The chemical problem at this site on molybdopterin synthase catalytic subunit 2 from Mycobacterium tuberculosis is that its strands and loops mix aromatic and aliphatic side chains with charged ones. A binder has to cover the greasy parts without leaving polar groups buried and unpaired.

Target sequence: MTQVLRAALTDQPIFLAEHEELVSHRSAGAIVGFVGMIRDRDGGRGVLRLEYSAHPSAAQVLADLVAEVAEESSGVRAVAASHRIGVLQVGEAALVAAVAADHRRAAFGTCAHLVETIKARLPVWKHQFFEDGTDEWVGSV

Starting antibody Fv: VH: QVQLVQSGAEVKKPGASVKVSCKAFGYTFTDYSIHWVRQAPGQGLEWVGWISPYDAFTNYAQKFQGRVTMTRDTSISTAYMELSRLRSDDTAVYYCARQDRIHRNSDIWGQGTMVTVSS VL: DIQMTQSPSSVSASVGDRVTIACRASESVNWFLNWYQQRPGKAPQLLIYAIDALESGVPSRFSGSGSGTDFTLTINSLQPEDFATYYCQQSLKSPYTFGGGTKLEIK

Modelled complex:
């Protein structure tokens, strides 16, 4: 039975190493992590910062999505994910995920599926602010 | 106690400027945006613009572009709106409101500042 | 700019009535739709955000519904303190425009 050890929506910094430690298991042969970072450039413009807005249900949706992925998984021991909301600086993590599994194929496959599921279905909205004083809303469905 | 406290009523002549202050209490000032909204007597709410106290990023409604300047002083948790070249149709109550960046709603409003422009 | 159209502009109603107020956006505002109540001589107060989420302390007789471009505020069993002006607002993108308001008056 795949354990969900974290599914957190937070306005505090999130870290991959913490999530990897959380899912660690002496019987897991593989741990795979993912970090979605804030880059310093987008579309040729220097990025100053981002803000993530979220629907009031987003914390519950994240919990449900991670549980759904965990239930669908095979050979996976544990999963953990966090998504950042509020103000983010360049170099901070927007999304962190970690998966511990029996073998590397299950770890990679489940981590990829988890990340893609969150990006596709979590009700968050990104607002980018650029160094040139312009801003842009980047819709995330 | 979370609140926004605005400066007092102003009476101005056409062509003058007014600077309204909005002091924040009971929360981390840089965590919320500050929006300015005005209401002419007997009329609806009109959005003027916003400022991010975090980095002073601003956006103004087009009709105020070139006449309004929004600033802040984070050391005293205070936002300002200055409107120049005043005309009689600028007579209104001017509100500041904080906006939650997560849900984008204005949960706390100042008491309003009446600005009267008359010759 | 996103235009917000409210209807009706005014409603006359009695204590205990059910009142419905409509708000239409000129383009989709996703879930970024807020409702405010303004009592005479007072600043606006947040009532509902994200279409249907009640702000803390707001009575359950208030509800919001809708999606995309068409939204509704409903007041069940109107109380004396509910006689006020109500505004919708989109907060998806600047300028964060308001509807024209709906004045709710005692019959």

All structures and binding effects here come from computation, not experiment. Numbering is sequential along each chain. Binder residues carry VH or VL, and unprefixed residues are the target's.

If we introduce VH I34M, the prediction is steady binding. Neither side chain at this CDR-H1 position makes lasting contact with the target, so the starting design remains the running best.

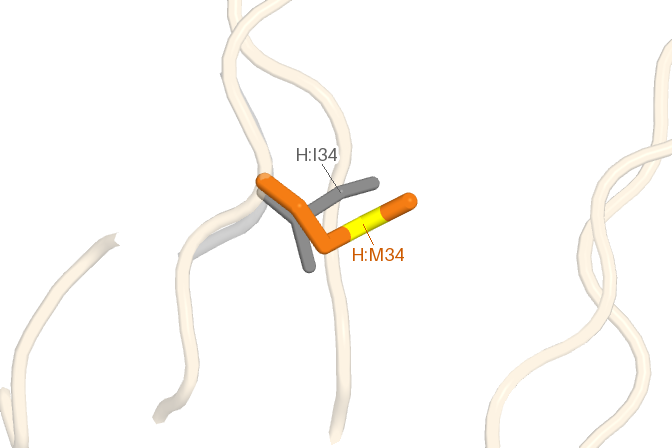
VH I34M, old side chain gray and new orange, with no target residue (otherwise blue) near enough to draw. Only one of the repeated predictions is pictured each time, with dashes for its possible hydrogen bonds; the text counts only contacts that most of the models share.

The predicted outcome for VH Y54D, VH R101P, VH H103E and VL N30D, against the running best, is a wash. VH D54 gives up the tyrosine's contact with R49 and hydrogen bond to Q89, VH P101 loses the salt bridge to E51, and VH E103 leaves P56. VL D30 adds a hydrogen bond to W125. Gains and losses may cancel, and the mutant is set aside.

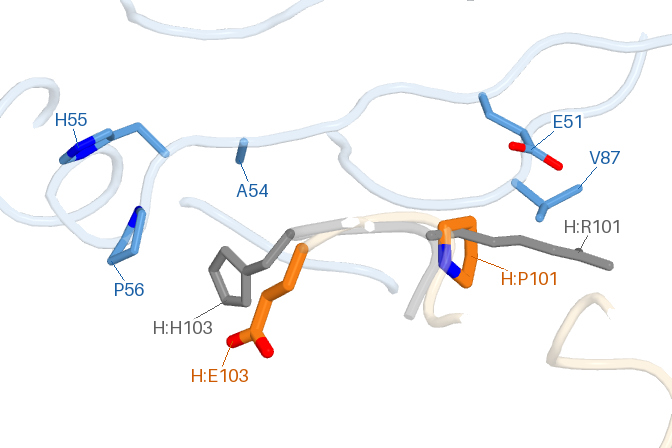
VH R101P and VH H103E with E51, A54, H55, P56 and V87.

If the binder takes on VL N30D alone, its engagement is predicted to be enhanced. Asparagine at this CDR-L1 position simply rests against W125, whereas aspartate also hydrogen-bonds to it. A carboxylate is a good acceptor, which plausibly explains the gain. This becomes the running best.

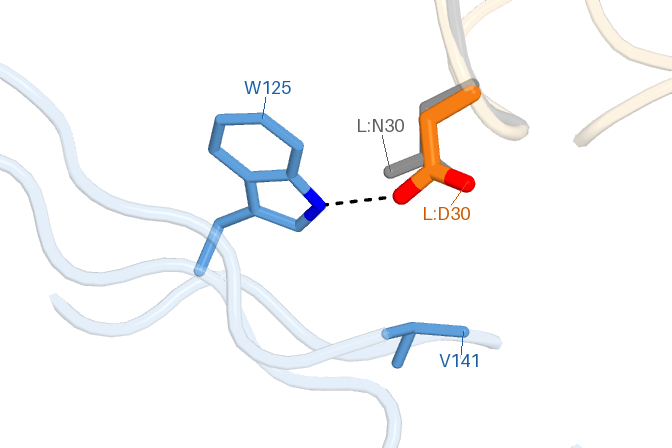
VL N30D beside W125 and V141.

Bottom line on VH R101Y, VL D30M, VL A50S and VL S94W: poorer predicted binding. VL S50 still touches P56, and VL W94 newly reaches H127, F129 and D135. However, VH Y101 cannot form the E51 salt bridge, and VL M30 drops the W125 hydrogen bond. The added surface apparently fails to compensate.

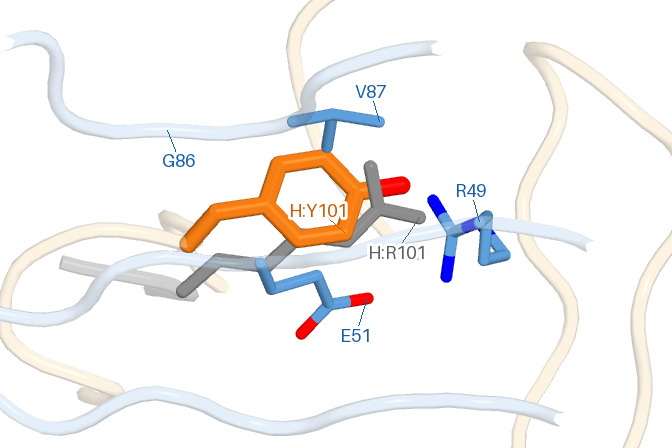
VH R101Y with R49, E51, G86 and V87.

If we introduce VH Y54D and VH R101I, we expect looser binding. VH I101, in CDR-H3, still lies against E51 and V87 but has no charge to pair with E51. VH D54, in CDR-H2, loses the tyrosine's hold on R49, V87 and Q89. Either loss could be responsible.

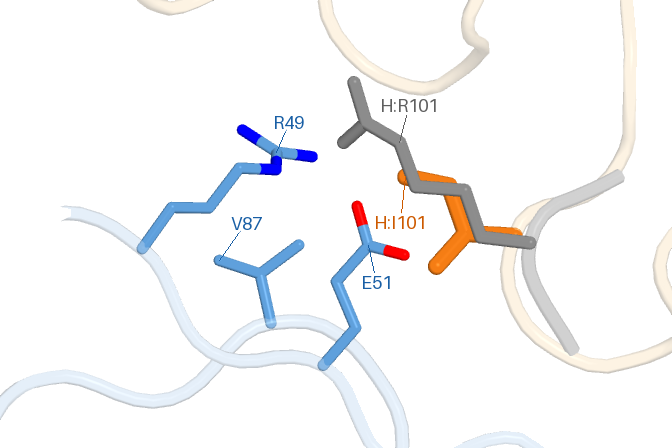
VH R101I near R49, E51 and V87.

For VH Y54D with VH H103L, the computed outcome is a slight gain over the running best. VH D54 only grazes V87, while leucine takes over from histidine against P56. Nearby, VH S52 gains a hydrogen bond to R49, and VH I102 settles against A54 and G86. Those shifts also occur in the previous mutant, so leucine suiting the nonpolar proline ring is a reasonable guess, though it is not tested alone. Both substitutions carry forward.

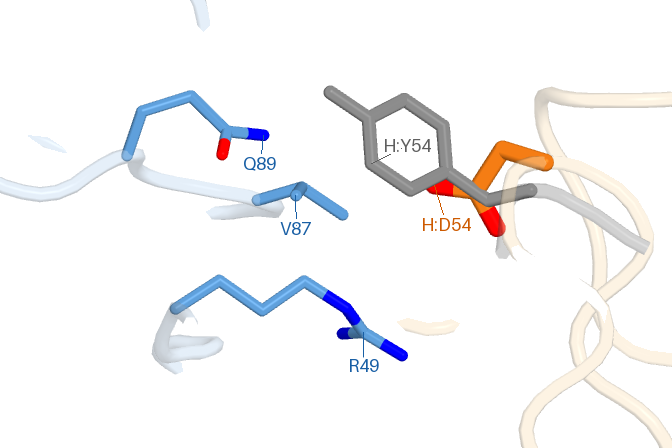
VH Y54D with R49, V87 and Q89.

If the binder takes on VH D55E and VL W31Y, its engagement is expected to be severely impaired. Beforehand, VH D55 pairs with R49, and VL W31 spans A54, H55, P123, V124 and W125. The mutant cannot be placed reliably on the target, so there are no new contacts to compare. A longer acid or a smaller ring could each spoil the fit.

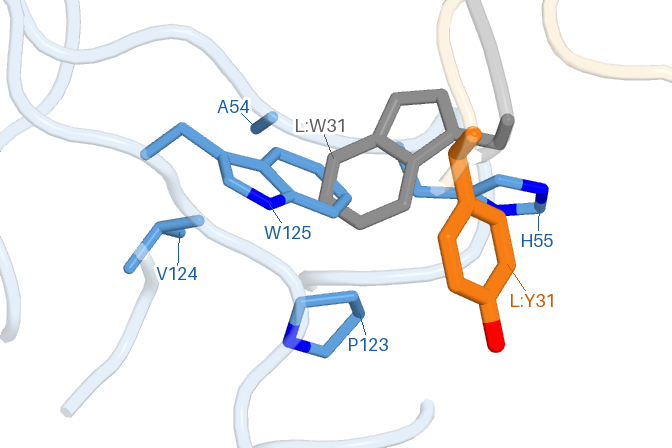
VL W31Y with A54, H55, P123, V124 and W125.

Bottom line on VH W50F, VH F57E, VH R104L and VL D30W: far poorer predicted binding. In the running best, VH W50 and VH F57 both lean on F129, VH R104 hydrogen-bonds to S53, and VL D30 does so to W125. No trustworthy complex emerges afterwards. Putting a charge beside F129 looks costly, but the blame cannot be apportioned.

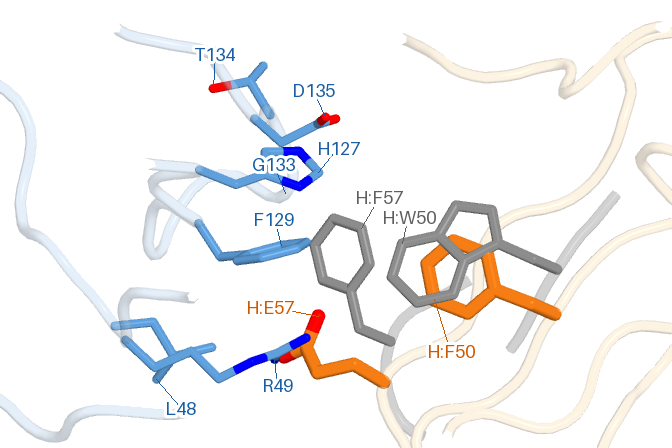
VH F57E and VH W50F with L48, R49, H127, F129 and D135.

Introduce VH S52D, VH D54Y, VH L103H and VL W31F, and modelled binding is looser. The two reversions restore the Q89 hydrogen bond and return histidine to P56. VH D52 turns a hydrogen bond to R49 into a salt bridge, but sits near the like-charged E51. VL F31 keeps A54, H55 and W125 while losing P123 and V124. Repulsion and reduced coverage may both contribute.

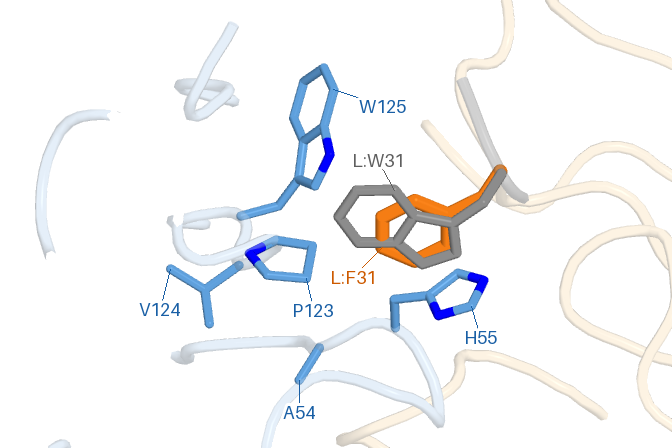
VL W31F with A54, H55, P123, V124 and W125.

Compared with the running best, VH R104M plus VL L92W is a predicted loss. Methionine keeps the arginine's contact with W137 but lets go of S53, and VL W92 extends from W125 to W137. Elsewhere, VH D54 gains a salt bridge to R49 as VH R101 loses its own to E51. The polar contacts lost in CDR-H3 may outweigh the additions.

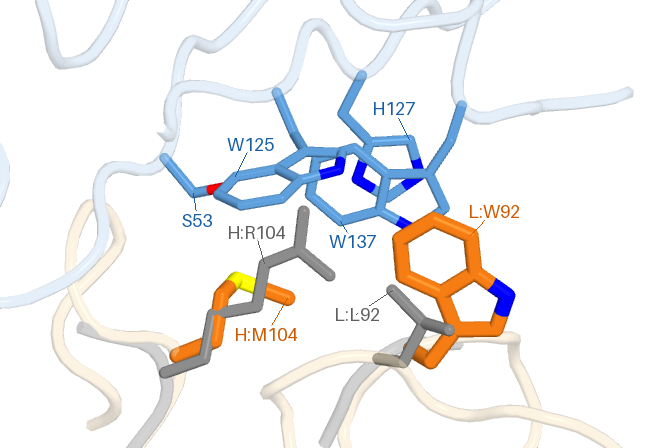
VH R104M and VL L92W with S53, W125, H127 and W137.

If the binder takes on VL F32M and VL S94T, its modelled engagement is impaired. Phenylalanine touches both S53 and W125, but methionine touches only W125, and VL T94 loses the serine's marginal contact with W137. The hydrogen bonds from VH R101 and VH R104 to S53 also vanish, suggesting that the ring helps seat CDR-H3.

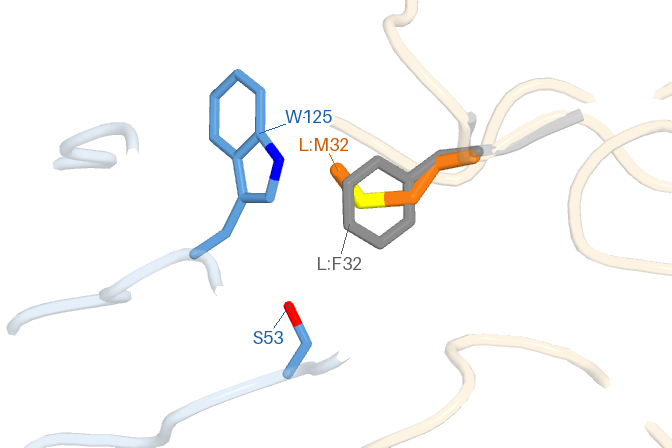
VL F32M beside S53 and W125.

Bottom line on VH Q99H, VH R101I, VL V29I and VL Y96R: improved predicted binding. Of the new residues, only VH I101 steadily touches the target, at E51 and V87. It sacrifices the E51 salt bridge and a backbone hydrogen bond to S53, but removes a positive charge from beside R49. VH W50 and VH F57 now lie against R49, and VH R104, no longer hydrogen-bonded to S53, pairs with E51.

Relief of repulsion may help, yet VH R101I also appears in an earlier losing mutant. Its value probably depends on context, and the other substitutions may act indirectly. All four join the running best.

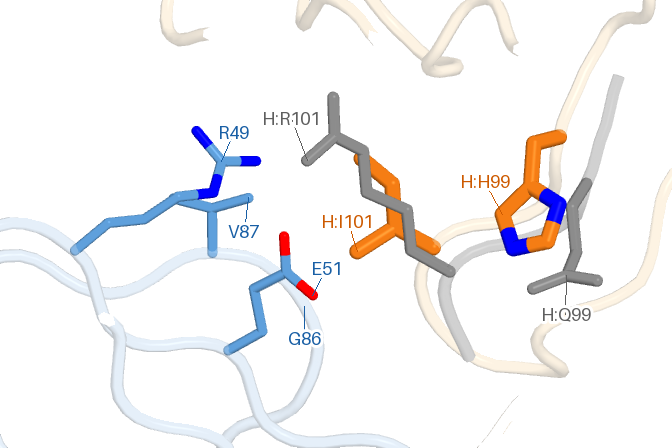
VH R101I and VH Q99H with R49, E51, G86 and V87.

If we introduce VL Y49H, the prediction is looser binding. This framework tyrosine sits against P56, which the smaller, more polar histidine hardly reaches. A backbone hydrogen bond between VL S94 and D135 also disappears. As a lone substitution, this is fair evidence that covering P56 matters.

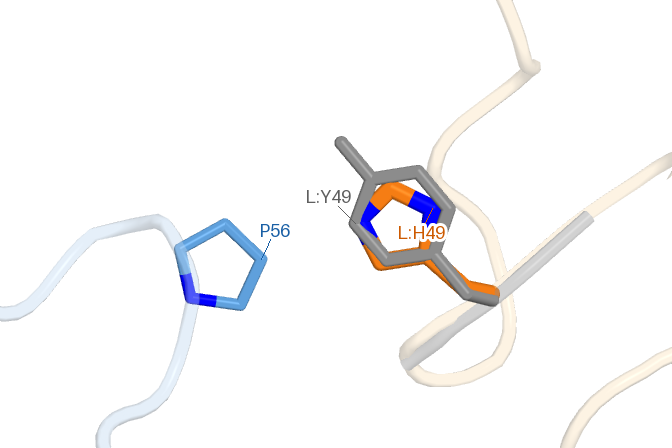
VL Y49H beside P56.

The computed outcome for VH F57E, VL E27I, VL A50I and VL S94Y is a large loss relative to the running best. Beforehand, VH F57 covers L48, R49 and F129, VL A50 touches P56, VL S94 bonds to D135, and VL E27 has no stable contact. The mutant's binding geometry is too uncertain to read. VH F57E has now featured in two large losses, making it a suspect, although it is never isolated.

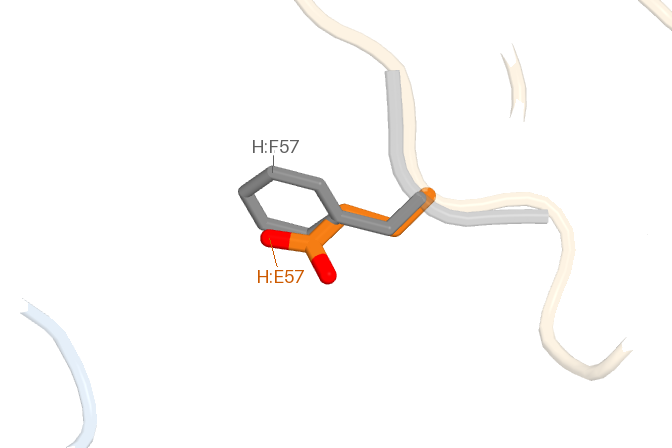
VH F57E, with the old binder overlaid on the new pose and no target residue near enough to draw.

If the binder takes on VH I101R, VH L103Y, VH N105L and VL R96Y, its engagement is expected to be impaired. VH R101 regains the E51 salt bridge but again puts positive charge near R49, which loses contact with VH W50 and VH F57. That trade may cost more than VH Y103 earns by spreading from P56 onto A54 and H55. VH L105 stays off the target, and VL Y96 only brushes H127.

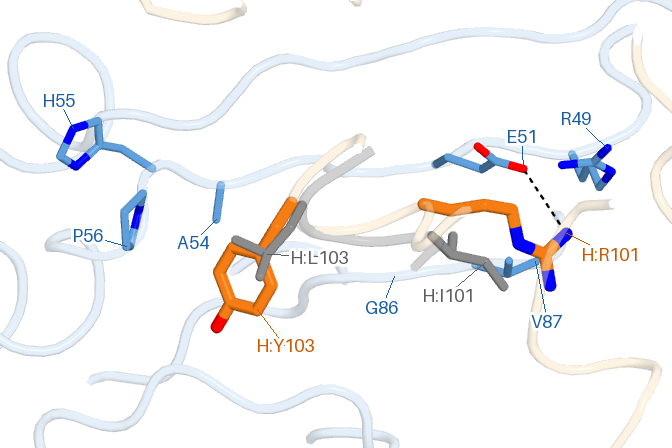
VH I101R and VH L103Y with R49, E51, A54, H55, P56, G86 and V87.

The overall best therefore carries VH Y54D, VH Q99H, VH R101I, VH H103L, VL V29I, VL N30D and VL Y96R. It has a confidently modelled interface and is predicted to bind far better than the start.

Its sequence: VH: QVQLVQSGAEVKKPGASVKVSCKAFGYTFTDYSIHWVRQAPGQGLEWVGWISPDDAFTNYAQKFQGRVTMTRDTSISTAYMELSRLRSDDTAVYYCARHDIILRNSDIWGQGTMVTVSS VL: DIQMTQSPSSVSASVGDRVTIACRASESIDWFLNWYQQRPGKAPQLLIYAIDALESGVPSRFSGSGSGTDFTLTINSLQPEDFATYYCQQSLKSPRTFGGGTKLEIK

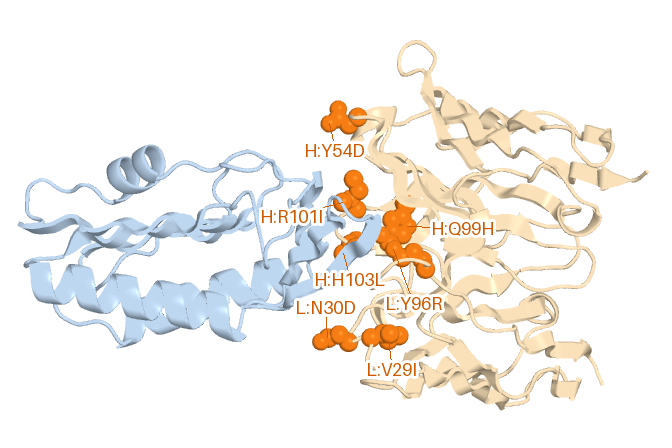
The whole complex, target pale blue and binder pale orange, with substituted side chains as orange spheres.

For this target, the predictions favor aromatic coverage: VH W50 and VH F57 over R49 and F129, VL W31 and VL F32 around S53 and W125, and VL Y49 on P56. They favor aliphatic CDR-H3 residues too, with VH I102 against I85 and backbone-bonded to A54, VH L103 on P56, and VH I101 on V87 when accompanied by its partner substitutions. The preferred charges are VH D55 opposite R49, VH R104 opposite E51, and VL D30 beside W125. The last is the only gain traced to a single substitution, though its hydrogen bond is absent from the final model.

The predictions argue against shrinking those aromatics, putting an acid in place of VH F57, or making VH R104 nonpolar, with the caveat that most of this evidence comes from combined substitutions. Nor do they reliably reward an extra salt bridge here: R49 and E51 are neighbors, so a charge that attracts one can repel the other.